The starting design is a nanobody of 116 residues, directed at a helix-turn-helix transcriptional regulator from a Chloroflexota bacterium. Every structure here is modeled, so read each effect on binding as a prediction rather than a measurement.

Target sequence: MAGMSGRRRPLTARLEPHAVWERLNRLNMTQNELARLAGISSGYLSQLMTDRRRPGPETRRRLLEVLAAGFDDLFVLEAACEP

Starting design: QVQLQESGGGLVQAGGSLRLSCAASGNISSIYTMGWYRQAPGKEREFVAGINDFGAAYADSVKGRFTISRDNAKNTVYLQMNSLKPEDTAVYYCAAPSASRIGAYWGQGTQVTVSS

Predicted starting complex, target first:
Amino acid sequence: MAGMSGRRRPLTARLEPHAVWERLNRLNMTQNELARLAGISSGYLSQLMTDRRRPGPETRRRLLEVLAAGFDDLFVLEAACEP
Amino acid sequence: QVQLQESGGGLVQAGGSLRLSCAASGNISSIYTMGWYRQAPGKEREFVAGINDFGAAYADSVKGRFTISRDNAKNTVYLQMNSLKPEDTAVYYCAAPSASRIGAYWGQGTQVTVSS
């Protein structure tokens, strides 16, 4: 992005960890079991839950399907300021 | 609006096998994940296994012994339970997380009893 005016950043989806914990509690399911059903590693899910990484569309879809949730139940769209 | 019906429970000797079935009916177009839970007397209901298009997950206590599978044409999920132990004795419930904000759909449960 050197030499460009302003940074052009797409909206990214931040996973809301409180929403995930609420649904896991209702399902009596662990975070590791969620990761397995979403087809991602436990470490990657932990990074999503702590906002160290943000999920792409496929991971978002998987999480929504496993938790039977709508997008706005689990995610907030944000413009990322800096990588 | 979604009904889950379990079958296949019964009495079996330790080391034996059972296959549970769960048929889903009704407004099933929004069900992506189906699974099994179990509850022994005096204990909390616990996750056993779940399956969706991405794969399957198992509780540690059943890994290597139980296998979950799905027949999408029949909207049916199966739990193959091998090398059964007395501690597997429980009522087994089929479950599907609700596509709505209301929670999960549950079956009526099927008793599995493993004698030593």

Residues are numbered sequentially along each chain, not by an antibody scheme. The nanobody meets a mostly helical surface with both its loops and its framework. In CDR1, Tyr32 lies against target Glu65 and Thr33 against Leu37. In CDR2, Asn52 hydrogen-bonds to the backbone of target Leu37, Phe54 rests against Ala38 and Arg62, and Ala57 meets Arg36 and Leu37. Pro97 of CDR3 and framework Tyr37 both touch target Leu27, with Tyr37 also bonding to its backbone. Elsewhere in the framework, the Arg45 backbone bonds to target Asn28, Phe47 covers Met29 and Glu33, and Lys63 sits near the like-charged Arg36.

## Candidate 1: A59Y

After A59Y, the binder is predicted to show a large loss in affinity relative to the starting design. Ala59 in CDR2 only grazes target Glu33, and with tyrosine there the model finds no reliable pose. The ring may need more room than this spot offers.

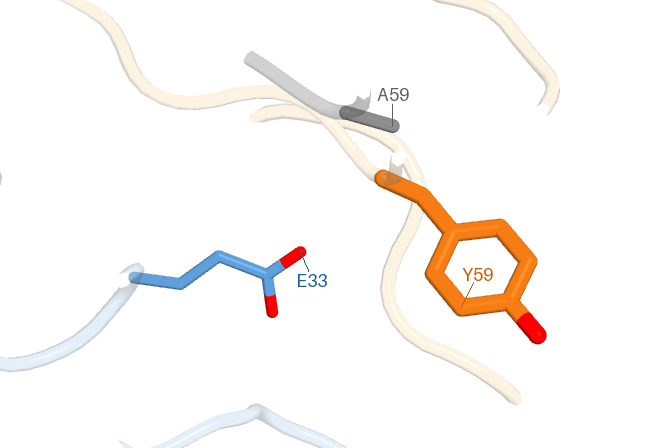
A59Y beside target Glu33, with the old side chain in gray, the new one in orange and target residues in blue. Here and below, any dashes link polar atoms that lie close in one sampled model; a bond that most other predictions lack is treated as absent in the text.

## Candidate 2: G50D

Predicted affinity following G50D, with the starting design as reference, decreases sharply. Gly50 in CDR2 just reaches target Leu37, while the aspartate variant has no well-defined placement. A charged group probably fits poorly so close to a leucine.

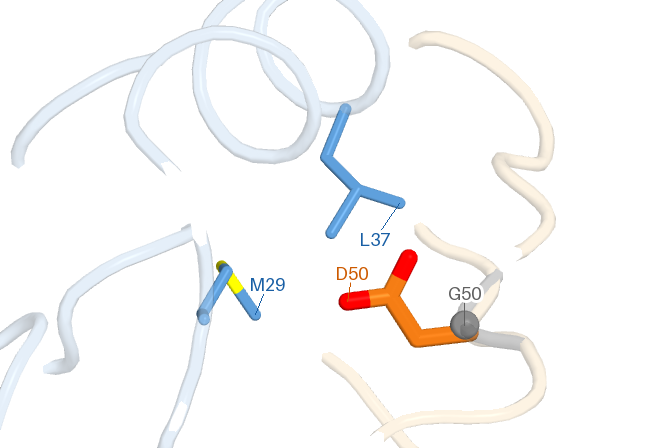
G50D laid onto the earlier design's pose, with target Met29 and Leu37.

## Candidate 3: F54L

With F54L, the modeled association with the target seems to deteriorate. The CDR2 phenylalanine lies against target Ala38 and Arg62, and leucine leaves the docking uncertain. Leucine is still hydrophobic, which suggests that the flat aromatic face matters beside the arginine.

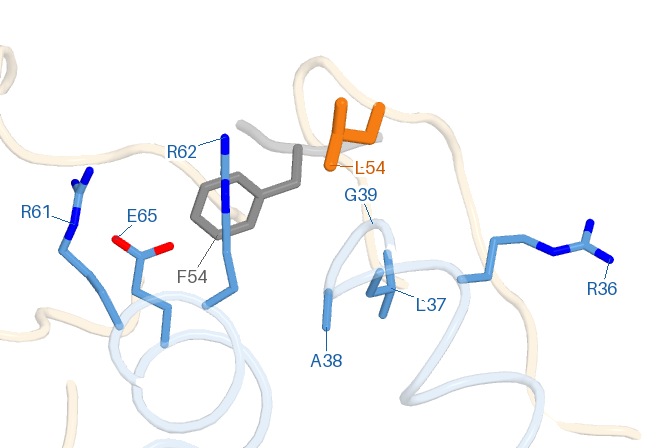
F54L among target residues including Ala38, Arg61, Arg62 and Glu65.

## Candidate 4: F54E

Checked computationally, F54E looks like a major downgrade. Glutamate could in principle pair with target Arg62, but no convincing complex emerges. It gives up the ring that covers Ala38 and Arg62, and nearby target Glu58 and Glu65 may repel it.

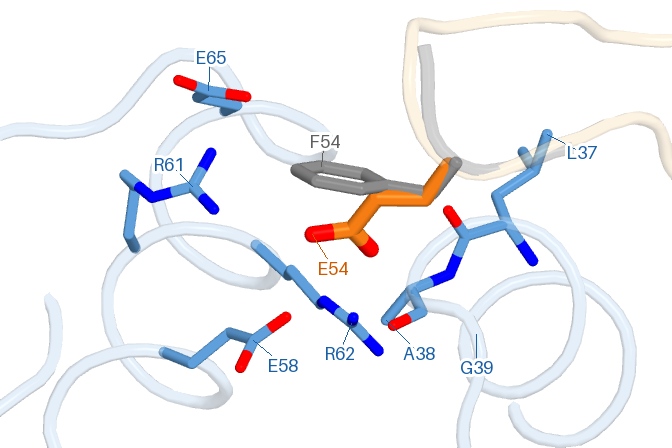
F54E laid onto the earlier design's pose, with target Glu58, Arg61, Arg62 and Glu65.

## Candidate 5: F54Y

On this prediction, F54Y would make binding stronger. Tyrosine keeps the contact with target Arg62 and, though the Ala38 contact drops away, adds hydrogen bonds to Arg61 and Glu65. Its hydroxyl can both donate and accept, which plausibly suits this mixed-charge patch. The swap is carried forward in the best design so far.

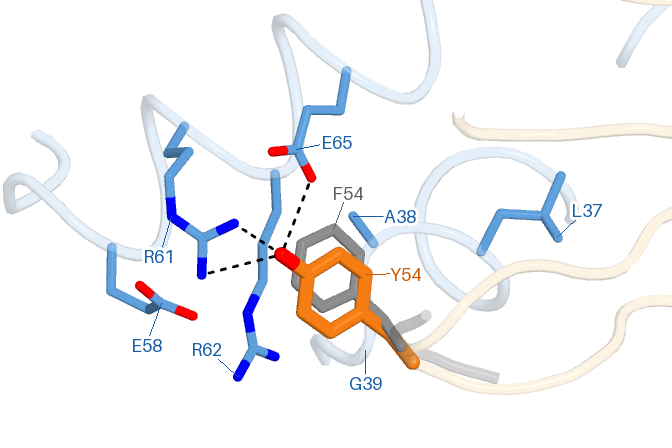
F54Y with target Ala38, Arg61, Arg62 and Glu65.

## Candidate 6: T33N

T33N is expected to make the nanobody bind much worse than the best design so far. Thr33 in CDR1 sits against target Leu37, and the asparagine variant cannot be placed with confidence. A longer, more polar side chain without threonine's methyl group may be a poor partner for leucine.

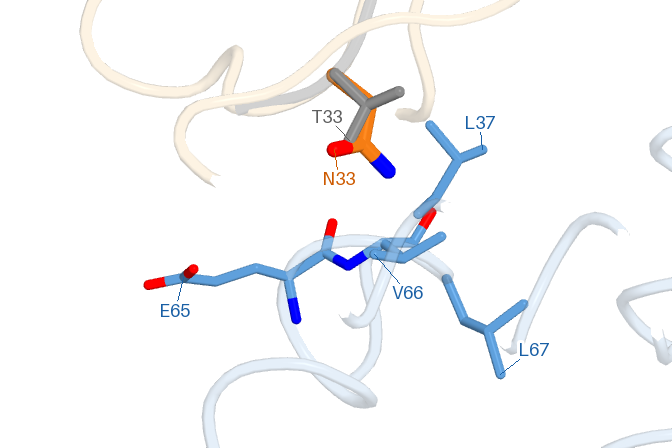
T33N laid onto the earlier design's pose, with target Leu37, Glu65, Val66 and Leu67.

## Candidate 7: A59K

After A59K, the model shows a loss in affinity relative to the best design so far. Like alanine, lysine only brushes target Glu33, and the opposite charges form no salt bridge. The contacts do not explain the loss, though both larger residues tried here fare worse than alanine.

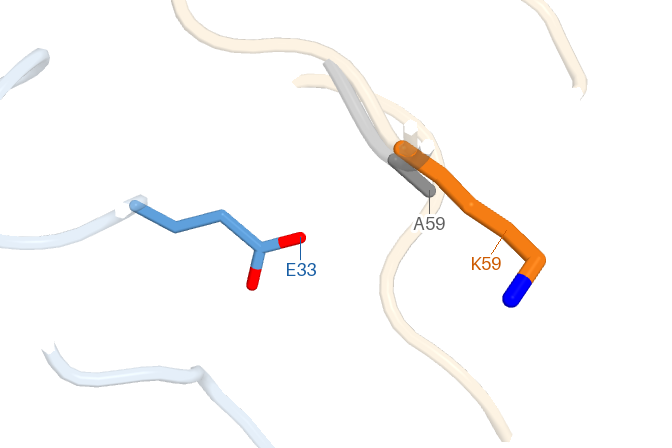
A59K beside target Glu33.

## Candidate 8: G50R

Computed affinity following G50R falls far below that of the best design so far. The glycine's light touch on target Leu37 gives way to an uncertain pose. Since either charge does badly here, the likely trouble is lack of space, the cost of burying a charge, or both.

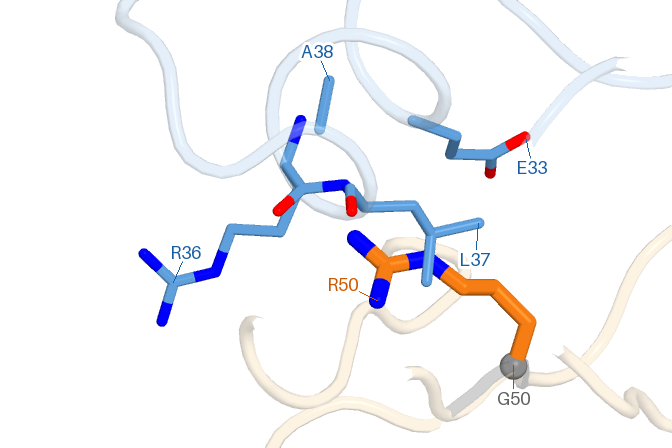
G50R laid onto the earlier design's pose, with target Glu33, Arg36, Leu37 and Ala38.

## Candidate 9: P97G

With P97G, the predicted association seems to deteriorate badly. Pro97 in CDR3 presses against target Leu27, and the glycine variant settles into no dependable arrangement. The swap removes a nonpolar surface and frees the backbone, and either could contribute.

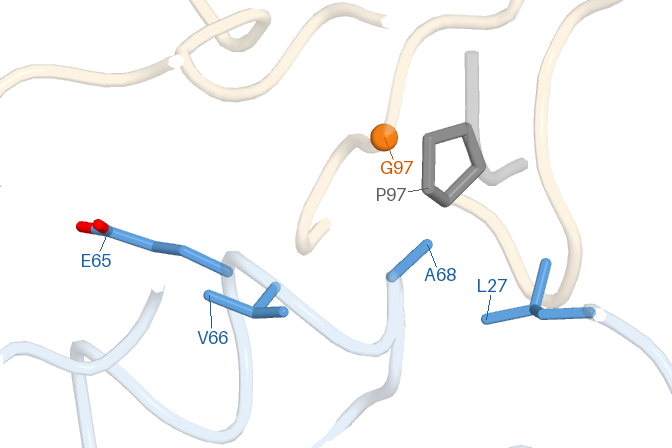
P97G with target Leu27, Glu65, Val66 and Ala68.

## Candidate 10: T33V

In the model, T33V looks like a steep downgrade. Valine touches target Val66, whereas threonine touches Leu37. The two side chains are nearly the same shape, so the missing hydroxyl may matter. Taken with T33N, this suggests that position 33 needs compact branching and polarity together.

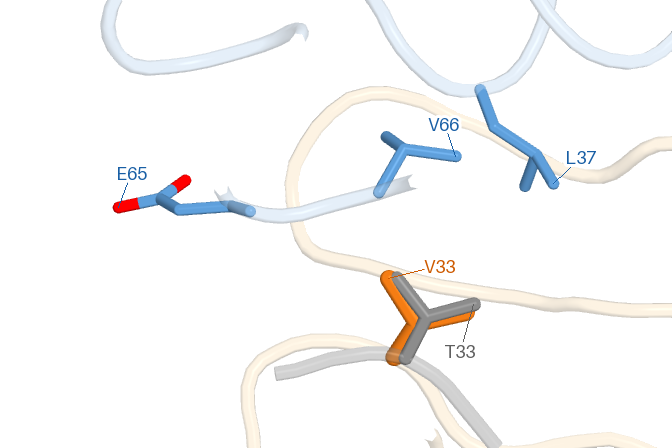
T33V with target Leu37, Glu65 and Val66.

## Candidate 11: S98G

On this prediction, S98G would make binding far weaker. Ser98 in CDR3 makes only glancing contact with target Ala68, yet without it the pose becomes unreliable. So small a contact hardly explains the result, and glycine may instead loosen the loop next to Pro97.

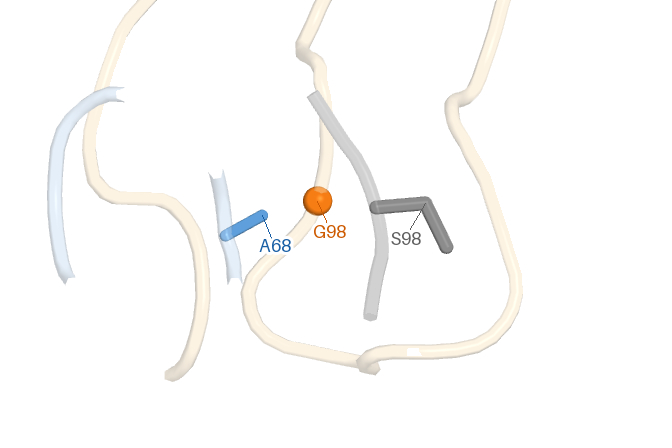
S98G laid onto the earlier design's pose, with target Ala68.

## Candidate 12: P97A

P97A is predicted to make the nanobody bind much worse. Alanine is less flexible than glycine, but it too leaves the complex poorly defined where proline meets target Leu27. Both results point to the proline ring, whether for its contact surface or its hold on the backbone.

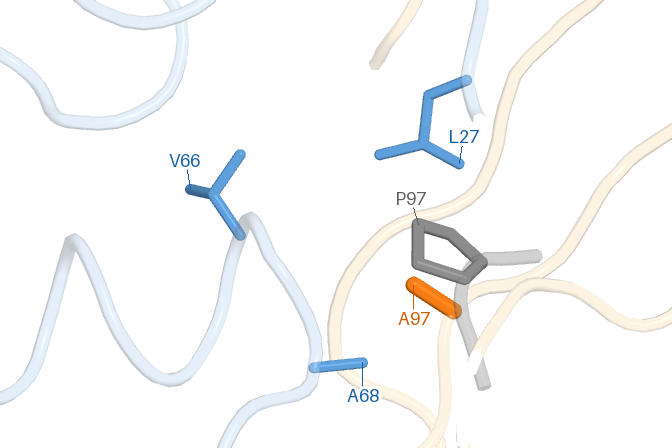
P97A laid onto the earlier design's pose, with target Leu27, Val66 and Ala68.

## Candidate 13: A56T

After A56T, the binder is expected to gain affinity over the best design so far. Ala56 in CDR2 makes a backbone hydrogen bond to target Arg36, whereas Thr56 only skims Arg36 and Leu37. These contacts do not account for the gain. The swap is kept alongside F54Y.

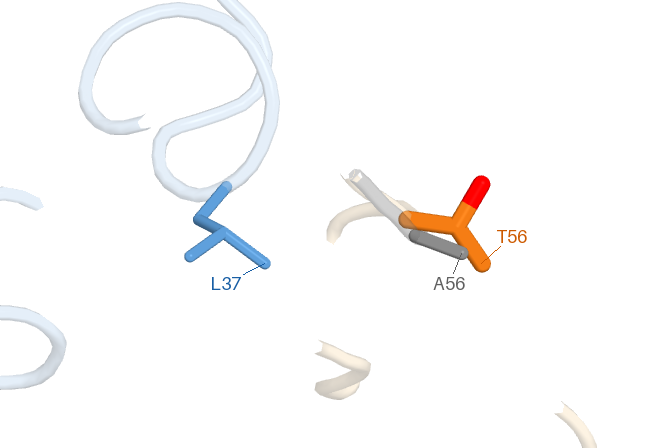
A56T beside target Leu37.

## Candidate 14: N52T

Modeled affinity following N52T, with the best design so far as reference, increases. Like asparagine, threonine at this CDR2 position lies against target Leu37 and hydrogen-bonds to its backbone.

The differences appear nearby. Binder Thr33 moves from Leu37 to Val66, touching it and bonding to its backbone, and Tyr54 gains contact with Ala38, while Ala57 loses Arg36. The shorter side chain may let the loops settle more closely. N52T joins F54Y/A56T in the best design so far.

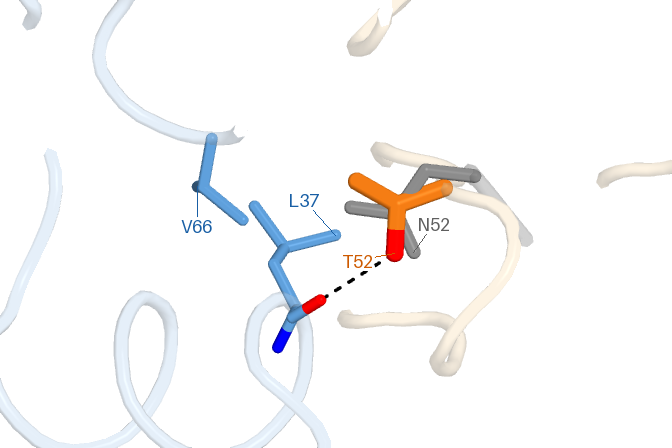
N52T with target Leu37 and Val66.

## Candidate 15: G55V

With G55V, the computed association seems to deteriorate markedly. Gly55 in CDR2 is only lightly in touch with target Arg36 and Leu37, and valine makes fuller contact with Leu37. Binder Phe47 also gains Leu37, and Ala57 regains Arg36.

However, Thr52 loses its bond to the Leu37 backbone, Tyr54 loses Ala38, and Thr33 bonds to the backbone of Glu65 instead of Val66. The added bulk appears to displace the neighbors, at a cost that the new packing does not repay.

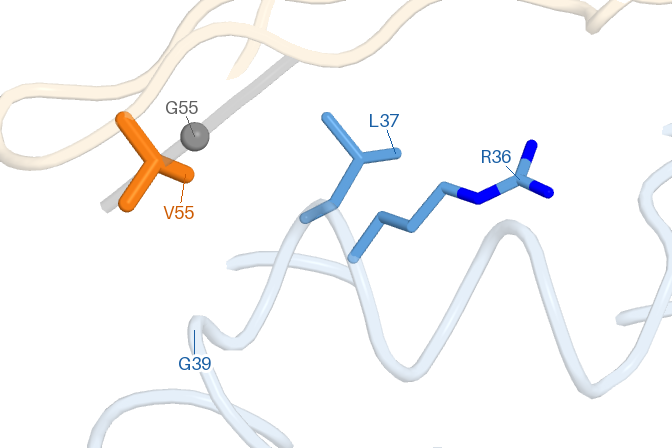
G55V with target Arg36, Leu37 and Gly39.

## Candidate 16: Y58H

By computation, Y58H looks like a wash. Either residue at this CDR2 position has only marginal contact with target Glu33, which may explain the tolerance. Ile102 in CDR3 loses contact with target Glu22 and Arg26, with no clear net effect. The swap is not carried forward.

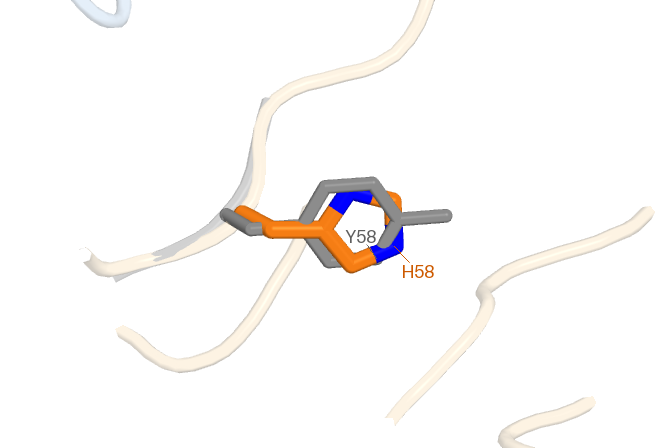
Y58H, with no target residue close enough to be drawn.

## The final design

The best design overall is candidate 14, which carries N52T/F54Y/A56T. It is predicted to bind far better than the start, and its interface is modeled with confidence. In this complex, Thr56 makes a backbone hydrogen bond to target Arg36, Ala57 lies against Glu33 and Leu37, and Ile102 meets Glu22, Arg23 and Arg26.

Final design: QVQLQESGGGLVQAGGSLRLSCAASGNISSIYTMGWYRQAPGKEREFVAGITDYGTAYADSVKGRFTISRDNAKNTVYLQMNSLKPEDTAVYYCAAPSASRIGAYWGQGTQVTVSS

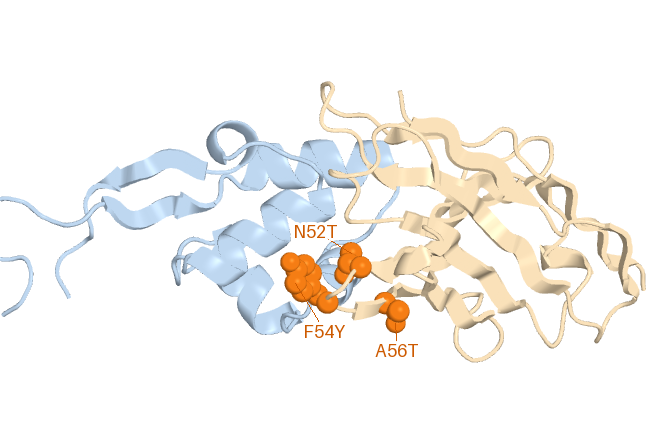
The whole final complex, with the target in pale blue, the binder in pale orange and the side chains that differ from the start as orange spheres.

## What this target wants

The predictions favor compact residues around target Leu37 and Val66, whose backbones offer hydrogen bonds. Threonine suits binder positions 33 and 52, which make those bonds, and it also beats alanine at 56 for less clear reasons. At 54, tyrosine does best, with a ring for target Ala38 and Arg62 and a hydroxyl for Arg61 and Glu65. In CDR3, the models favor keeping Pro97 against target Leu27, with Ser98 beside it. Binder Tyr32, Tyr37, Arg45, Phe47, Ala57 and Ile102 also carry the interface, but their side-chain preferences are untested.

The predictions disfavor charge at 50, bulk at 55 or 59, a nonaromatic residue at 54, and glycine at 97 or 98. A faint contact is no promise of spare room: Gly50, Gly55 and Ala59 all touch the target lightly, and every larger residue tried in their place is predicted to weaken binding.